Side-chain replacements in a minibinder against a Halieaceae pyridoxamine 5'-phosphate oxidase N-terminal domain-containing protein

Target sequence, possibly one domain of the full protein: MAFNESLAHLLEERRIATLTTFDTNDMPHVTAVWFLFQEGALYIATSGHTEKGRNLARDPRMALCIESREDGREAGLSASGRAELLTGEAATPLARQINGKYLTPAGMEHPVVGPAFAGMSDMVVKLTPQKWISWDMEAMGAELFTPDMSIGDYFYPTLK

Starting minibinder, 63 residues: SKEVDEITSTIMKAVEATGGLKDNKDFVEEKARNVVELGVKEGVLTAKEIIRLVLFLYIIFLP

The predicted pose of the binder on its target:
């Protein structure tokens, strides 16, 4: 399954993603995460001692949602599938890449910030998506909407 | 140290108030304390900056 390449920028941008995993009683667990998209897969750094990490070790089903709420350009991607849990040397460089996406070089080299982020995770979750869901207001409305269309008076703005 | 204990206690009080801790409180506290210890040792961040850093780390990594 693939997604429209016009949405690829959402995967490269420094967005906060929403991760869904499943608790022991089949209830969804939903939290915010940093992520990296690379070579067709999504990566999340976490620990086997977190709820999301324990959930995925027991039940590898997961979904990740990445969205933009920019006015007139609302868009998103939802990916679902089964987690692969990487540890050790397979995980360490990926965890560093994830941190490097969101931290500046000064942050990565900072004597407290860099080690603090490096020490948060002991595994990397890899998702090769089995299914994508996508939406893109700009693409869906490209020939339907005009610049002078005034429907915004009926909506409160949402924060991004 | 006393400073580390006080900062870590402040962080854990805030985290516990979220209702997000279950049976992983000790793990979360260990991770928080490690960052607080490093922050105090390095001396380049204020206590408030350390707290903000650890709370952000909690939000992104630890639930």
């Amino acid at each position: 399954m693939a997604f429209n390449e016009s949405l690829a920028h959402l995967l490269e941008e420094r967005r906060i993603a929403t991760l869904t995993t499943f608790d022991t009683n089949d209830m969804p667990h939903v939290t915010a995460v940093w992520f990296l998209f690379q070579e067709g897969a999504l990566y999340i750094a976490t620990s086997g001692h977190t709820e999301k990490g324990r959930n995925l070790a027991r039940d590898p089903r997961m979904a990740l949602c990445i969205e933009s709420r920019e006015d007139g350009r609302e868009a998103g991607l939802s990916a679902s599938g089964r987690a692969e849990l990487l540890t050790g040397e397979a995980a360490t460089p990926l965890a560093r890449q994830i941190n490097g996406k969101y931290l500046t070089p000064a942050g990565m080299e900072h004597p407290v910030v860099g080690p603090a982020f490096a020490g948060m995770s002991d595994m990397v979750v890899k998702l090769t998506p089995q299914k994508w869901i996508s939406w893109d207001m700009e693409a869906m409305g490209a020939e339907l909407f005009t610049p002078d269309m005034s429907i915004g008076d009926y909506f409160y703005p949402t924060l991004k | 140290s006393k400073e580390v204990d006080e900062i870590t206690s402040t962080i854990m009080k805030a985290v516990e108030a979220t209702g997000g801790l279950k049976d992983n409180k000790d793990f979360v506290e260990e991770k928080a304390r490690n960052v607080v210890e490093l922050g105090v040792k390095e001396g380049v961040l204020t206590a408030k900056e350390i707290i903000r850093l650890v709370l952000f780390l909690y939000i992104i990594f630890l639930p």

In the starting model, binder helix 3 lays Leu53, Phe56, Leu57, Ile60 and Phe61 against a hydrophobic surface around target Trp34, Phe117 and Met120. Helix 2 and the loop after it follow the target from His110 to Met120. Binder Lys22, Asp23 and Phe27 meet a more polar region that includes target Ser47, His49, Glu51 and Arg54, and the binder's C-terminus lies by target Thr31 and Lys52. All structures are computed, so every effect on binding is a prediction rather than a measurement.

Mutant 1. Computed against the starting design, Pro63Gln is positive for binding. Proline rests on target Thr31, with a backbone hydrogen bond to Lys52. Glutamine keeps the packing, while its backbone bonds to target His29 and the main chain of Glu51 and Lys52. The backbone bond of binder Phe61 moves from target Lys52 to Thr46. A more flexible residue that still reaches Thr31 probably seats the terminus better. The replacement is carried forward.

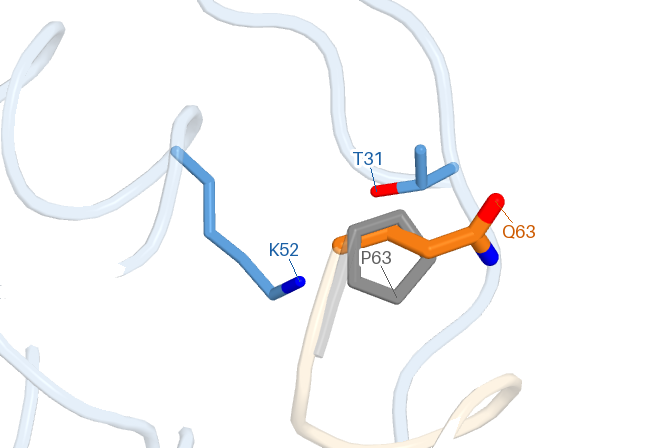
Pro63Gln beside target Thr31 and Lys52, with the old side chain in gray, the new one in orange and target residues in blue. These views use one predicted model apiece and draw its polar contacts as dashes; the description keeps to bonds found in a majority of the models.

Mutant 2. In silico, the affinity of the Asp23Lys, Phe27His mutant improves over the best design so far. Binder Asp23 by now only grazes target Glu51 and Arg54, whereas lysine lies against Arg54 and bonds to Glu51 through its backbone, as does binder Asn24. His27 retains the phenylalanine's contacts with target Ser47 and His49 and adds a hydrogen bond to Ser47. Both a polar ring and the removal of an acid near Glu51 may suit this region, but their effects are not separated. Both replacements are kept.

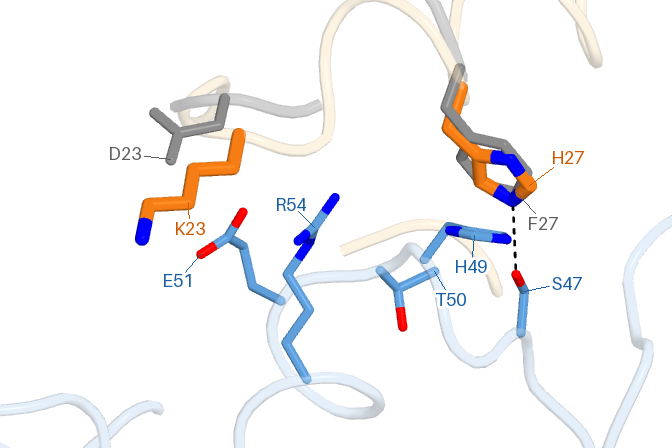
Phe27His and Asp23Lys with target Ser47, His49, Thr50, Glu51 and Arg54.

Mutant 3. For binding to the target, Leu45Ile is predicted to be neutral. Leucine touches target His110 and Val112, and the β-branched isoleucine reaches only Val112, suggesting that the His110 contact contributes little. Leu45 stays.

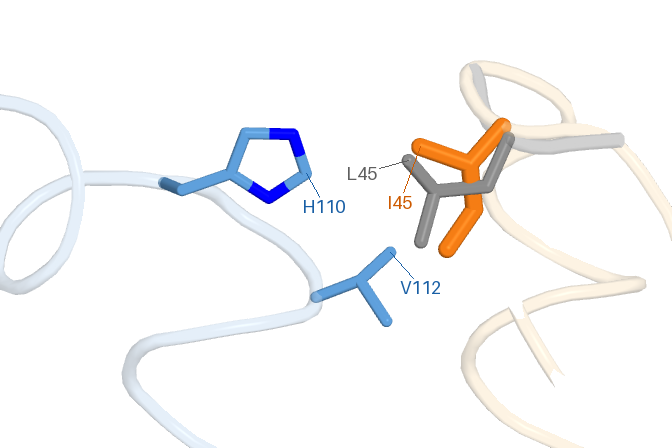
Leu45Ile with target His110 and Val112.

Mutant 4. The computed effect of Glu16Lys with Leu57Ala is flat relative to the best design so far. Position 16, on binder helix 1, has no lasting target contact with either charge. Alanine at 57 gives up target Ala116 but still meets Phe117 and Met120, which may be enough. The pair is set aside.

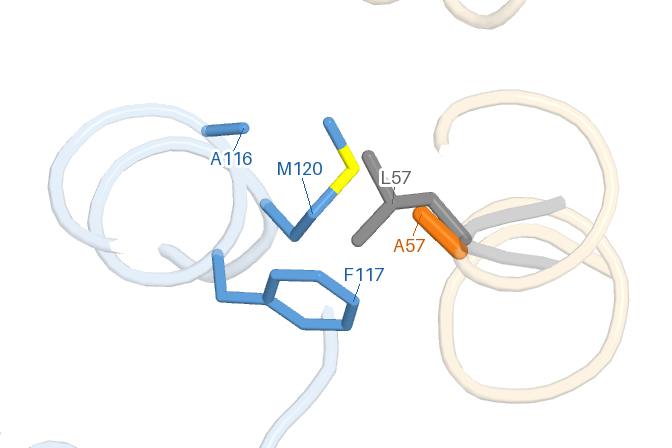
Leu57Ala with target Ala116, Phe117 and Met120.

Mutant 5. In silico, the affinity of the Ala14Lys mutant is on par with the best design so far. Neither side chain engages the target steadily from this helix 1 position, consistent with the unchanged result. The mutant is not adopted.

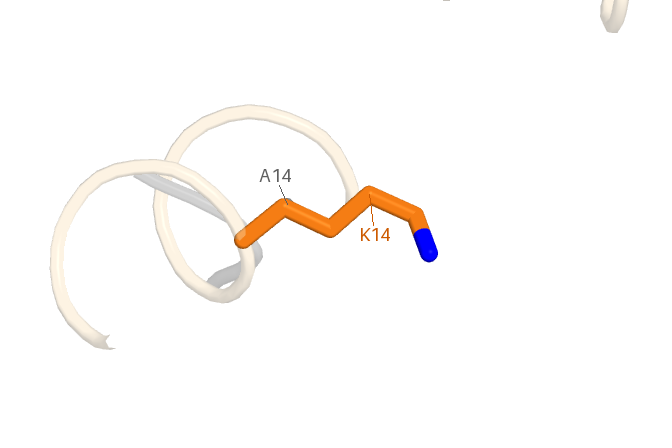
Ala14Lys, with no target residue near enough to draw.

Mutant 6. For predicted binding, Leu38Val with Phe61Ser is strongly detrimental. Valine keeps target Val112 but falls short of Pro115. Serine forfeits the ring's packing against target Trp34, Ala45, Phe117 and Met120, and its backbone bonds to Lys52 instead of Thr46. Binder Leu53 also loses target Phe117. Emptying the hydrophobic pocket is a likely cause, although neither replacement is isolated. Both are discarded.

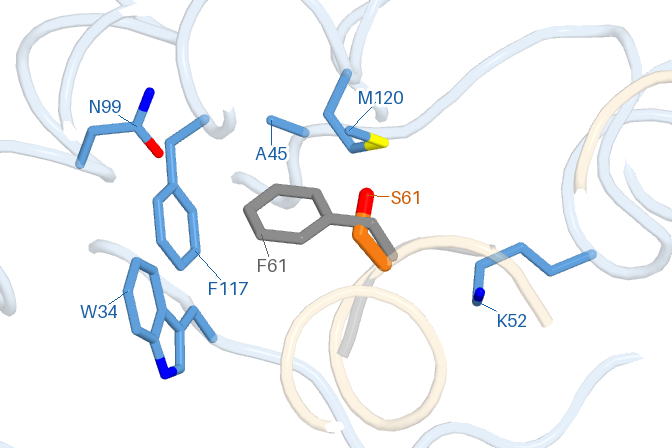
Phe61Ser with target Trp34, Ala45, Lys52, Asn99, Phe117 and Met120.

Mutant 7. Computed against the best design so far, Leu57Ala alone is flat for binding. As in mutant 4, contact with target Ala116 disappears while Phe117 and Met120 remain engaged. The bulk of leucine appears dispensable here, and the design stays as it was.

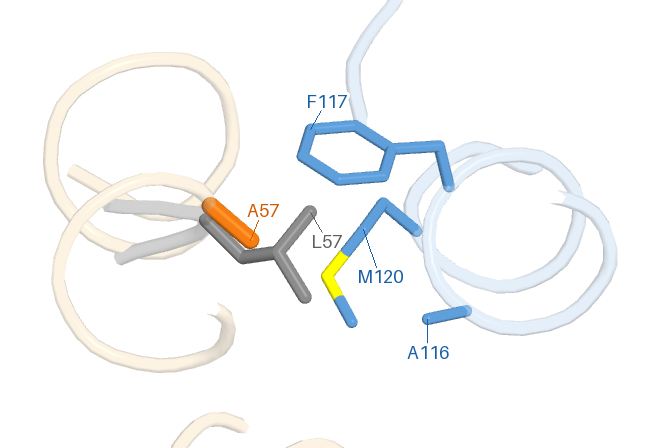
Leu57Ala beside target Ala116, Phe117 and Met120.

Mutant 8. With Leu45Arg, Leu53Phe, Phe56Asn and Gln63Ser, modelled affinity declines sharply from the best design so far. Arg45 lets go of target His110 and Val112, and Asn56 of target Trp34 and Phe117. Ser63 retains only a backbone bond to target Lys52, and binder residues 22 to 24 lose packing and backbone bonds to target Glu51. Phe53 adds contacts with target Val113 and Ala116. Polar residues on hydrophobic surfaces and a looser terminus could each contribute to the loss. None of the four is kept.

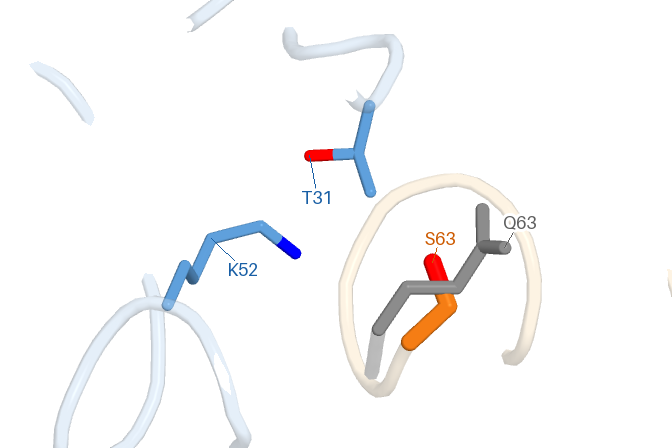
Gln63Ser with target Thr31 and Lys52.

Mutant 9. For binding to the target, Phe61Leu is predicted to be detrimental. Leucine preserves the backbone bond to target Thr46 and sits against Thr46, Met120 and Ser121, but no longer touches Trp34, Ala45 or Phe117. Hydrophobicity alone seems insufficient: the pocket probably favors a larger, flat ring that can meet both of its aromatic residues. Phe61 stays.

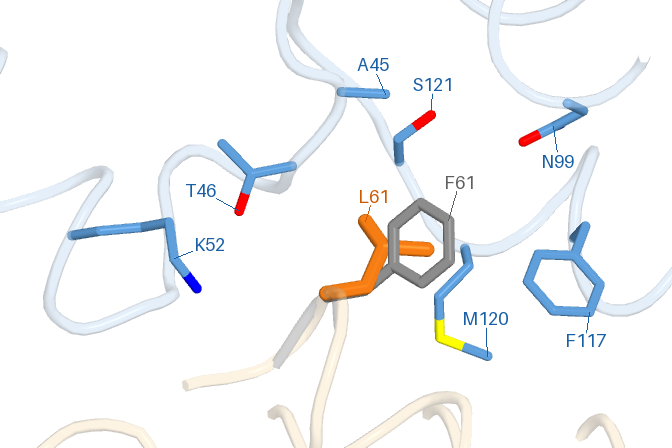
Phe61Leu with target Ala45, Thr46, Lys52, Asn99, Phe117, Met120 and Ser121.

Mutant 10. The computed effect of Asn24Arg is negative relative to the best design so far. Asparagine lies against target Glu51 and bonds to it through the backbone. Arginine instead bonds to the main chain of target His49 and contacts His49 and Arg54, bringing two positive charges together. Binder Lys22 and Lys23 lose their hold on target Glu51, and binder His27 its packing on target Ser47. Repulsion and the disturbed neighbors plausibly outweigh the new bond. Asn24 stays.

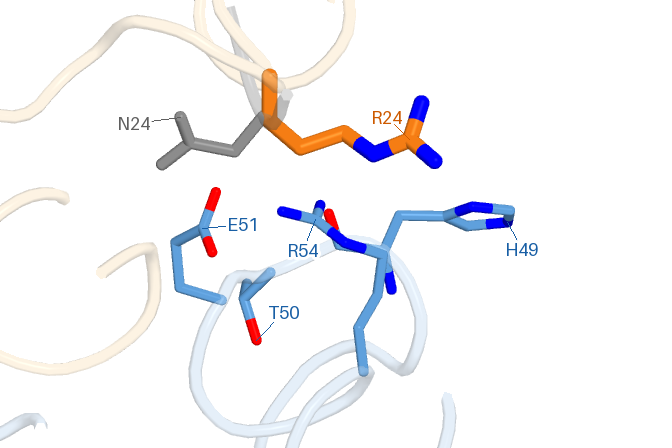
Asn24Arg with target His49, Thr50, Glu51 and Arg54.

Mutant 11. In silico, the Ser9Lys mutant roughly matches the affinity of the best design so far. Neither serine nor lysine makes a persistent target contact from helix 1, so the added charge has no evident partner. The design is unchanged.

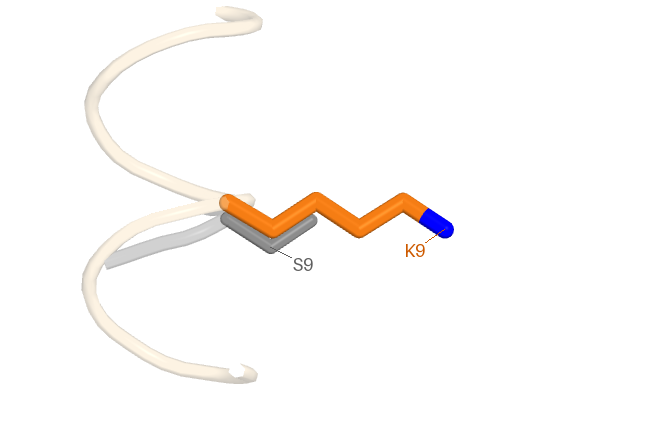
Ser9Lys, with no target residue near enough to draw.

Mutant 12. For predicted binding, Lys23Arg is neutral. Arginine retains lysine's backbone bond to target Glu51 and contact with Arg54, and adds a salt bridge to Glu51 and a hydrogen bond to Asn55. Its charge also sits close to target Arg54, which may cancel those gains. Lys23 stays.

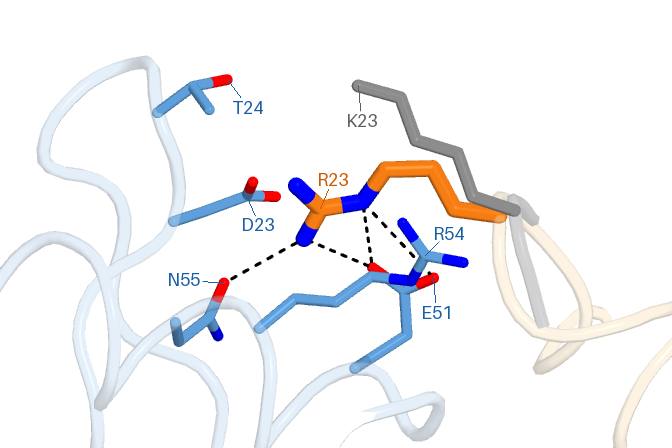
Lys23Arg with target Asp23, Thr24, Glu51, Arg54 and Asn55.

Mutant 13. Computed against the best design so far, His27Asn, Leu38Val, Ile60Met and Gln63His together are strongly negative for binding. Asn27 keeps target His49 but loses Ser47, Val38 loses target Pro115, and His63 lacks the backbone bond to target His29. Binder residues 22 to 24 again shed interactions with target Glu51. Met60 adds target Ala32 to isoleucine's contacts with Ile16, Val33 and Trp34. The scattered losses may add up, but no single replacement can be blamed. All are discarded.

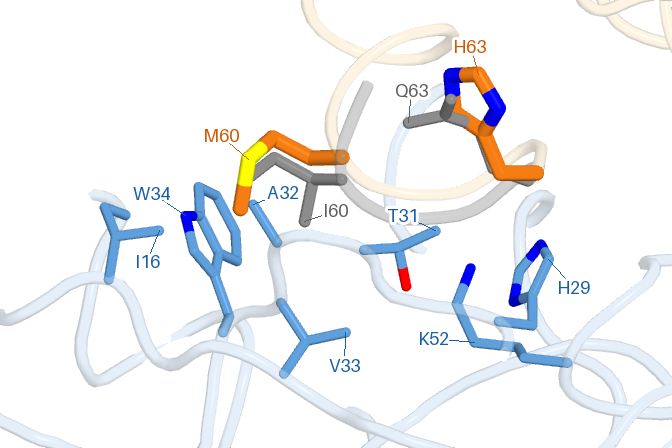
Gln63His and Ile60Met with target Ile16, His29, Thr31, Ala32, Val33, Trp34 and Lys52.

Mutant 14. With Ser9Lys, Ala14Lys, Glu16Lys and Leu57Ala, modelled affinity improves over the best design so far. The lysines make no stable target contact, Ala57 again loses target Ala116 while keeping Phe117 and Met120, and binder Leu62 gains target Thr50. Each replacement was neutral earlier, alone or in a pair, and the contacts do not readily explain their joint benefit. All four are carried forward.

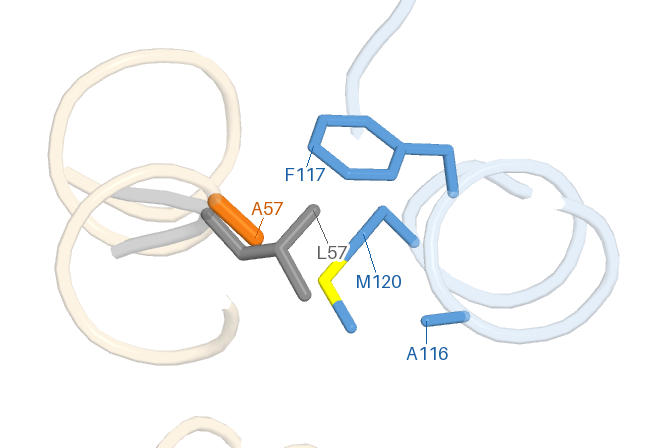
Leu57Ala shown with target Ala116, Phe117 and Met120.

Mutant 15. For binding to the target, Ala57Gln with Ile60Phe is predicted to be highly detrimental. Both positions keep their partners; Gln57 adds packing and a hydrogen bond to the backbone of target Ala116, and Phe60 adds target Ala32. Elsewhere, binder Leu53, Leu62 and Gln63 lose target Val113, Thr50 and His29, respectively. The new side chains may shift helix 3, and burying a polar amide may carry its own cost. Neither is kept.

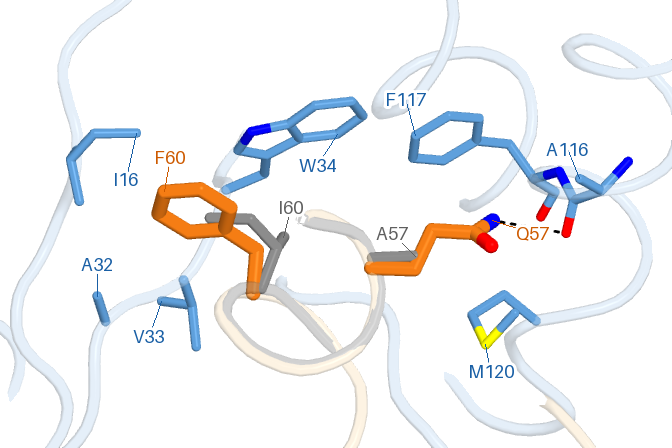
Ile60Phe and Ala57Gln with target Ile16, Ala32, Val33, Trp34, Ala116, Phe117 and Met120.

Mutant 16. The computed effect of Lys22Thr, Leu38Met, Leu53Phe and Leu62His is strongly negative relative to the best design so far. Beforehand, Lys22 forms a salt bridge with target Asp23, and the three leucines cover target Thr50, Val112, Val113, Pro115, Phe117 and Met120. The mutant cannot be placed reliably on the target, so there are no new contacts to interpret. It is discarded.

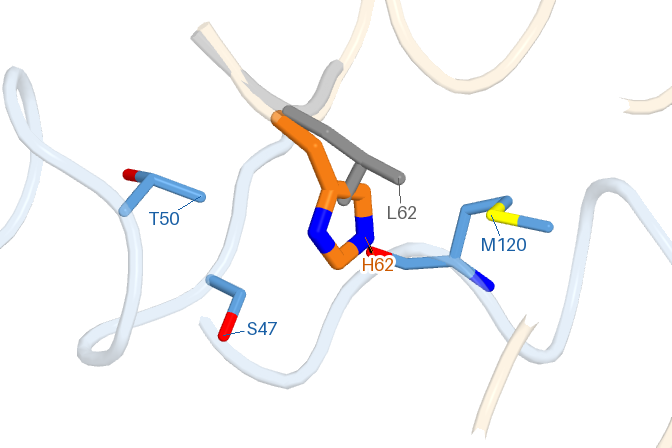
Leu62His with target Ser47, Thr50 and Met120.

Mutant 17. With Lys22Pro, Leu38Ile, Phe61Leu and Gln63Asp, affinity in silico falls far below the best design so far. Pro22 loses the salt bridge to target Asp23, and binder Lys23 and Asn24 lose their backbone bonds to target Glu51. Ile38 misses target Pro115, Leu61 misses target Trp34, and Asp63 keeps only a backbone bond to target Lys52. Phe61Leu is unfavorable alone, and the other replacements probably deepen the loss. None is kept.

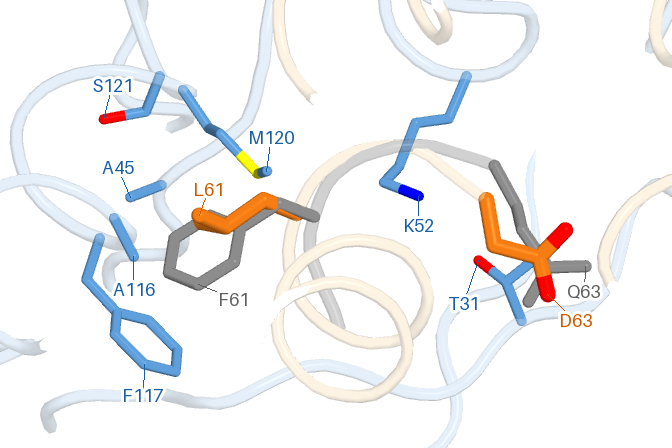
Phe61Leu and Gln63Asp with target Thr31, Ala45, Lys52, Ala116, Phe117, Met120 and Ser121.

The best design overall is mutant 14, which carries Ser9Lys, Ala14Lys, Glu16Lys, Asp23Lys, Phe27His, Leu57Ala and Pro63Gln. Its interface is modelled with confidence, and it is predicted to bind far better than the starting design.

Final sequence: SKEVDEITKTIMKKVKATGGLKKNKDHVEEKARNVVELGVKEGVLTAKEIIRLVLFAYIIFLQ

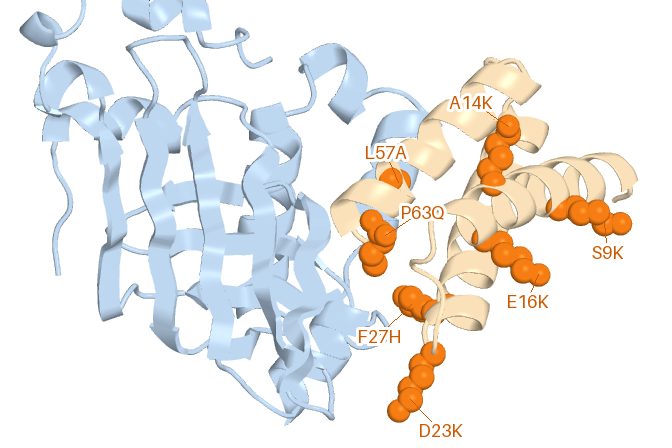
The whole final complex, with the target in pale blue, the binder in pale orange and side chains that differ from the start as orange spheres.

The predictions favor a hydrophobic helix 3 seated on target Trp34, Phe117 and Met120. The clearest preference is for an aromatic ring at binder position 61. Leu53, Phe56 and Ile60 accompany it, and Leu38 on helix 2 spans target Val112 and Pro115, although these four were altered only in combinations. Binder position 57 accepts alanine or leucine, and 45 accepts leucine or isoleucine.

In the polar region, the models favor glutamine at 63, resting on target Thr31 with its backbone free to hydrogen-bond. They also favor lysine or arginine at 23, asparagine at 24 beside target Glu51, and histidine at 27 bonded to target Ser47, with binder Lys22 left paired to target Asp23. The added helix 1 lysines show a predicted benefit only as a group with Ala57. The changes to avoid are a smaller side chain at 61, arginine at 24, and combinations that put polar residues on the hydrophobic face or pull binder residues 22 to 24 away from target Glu51, even when they add contacts locally.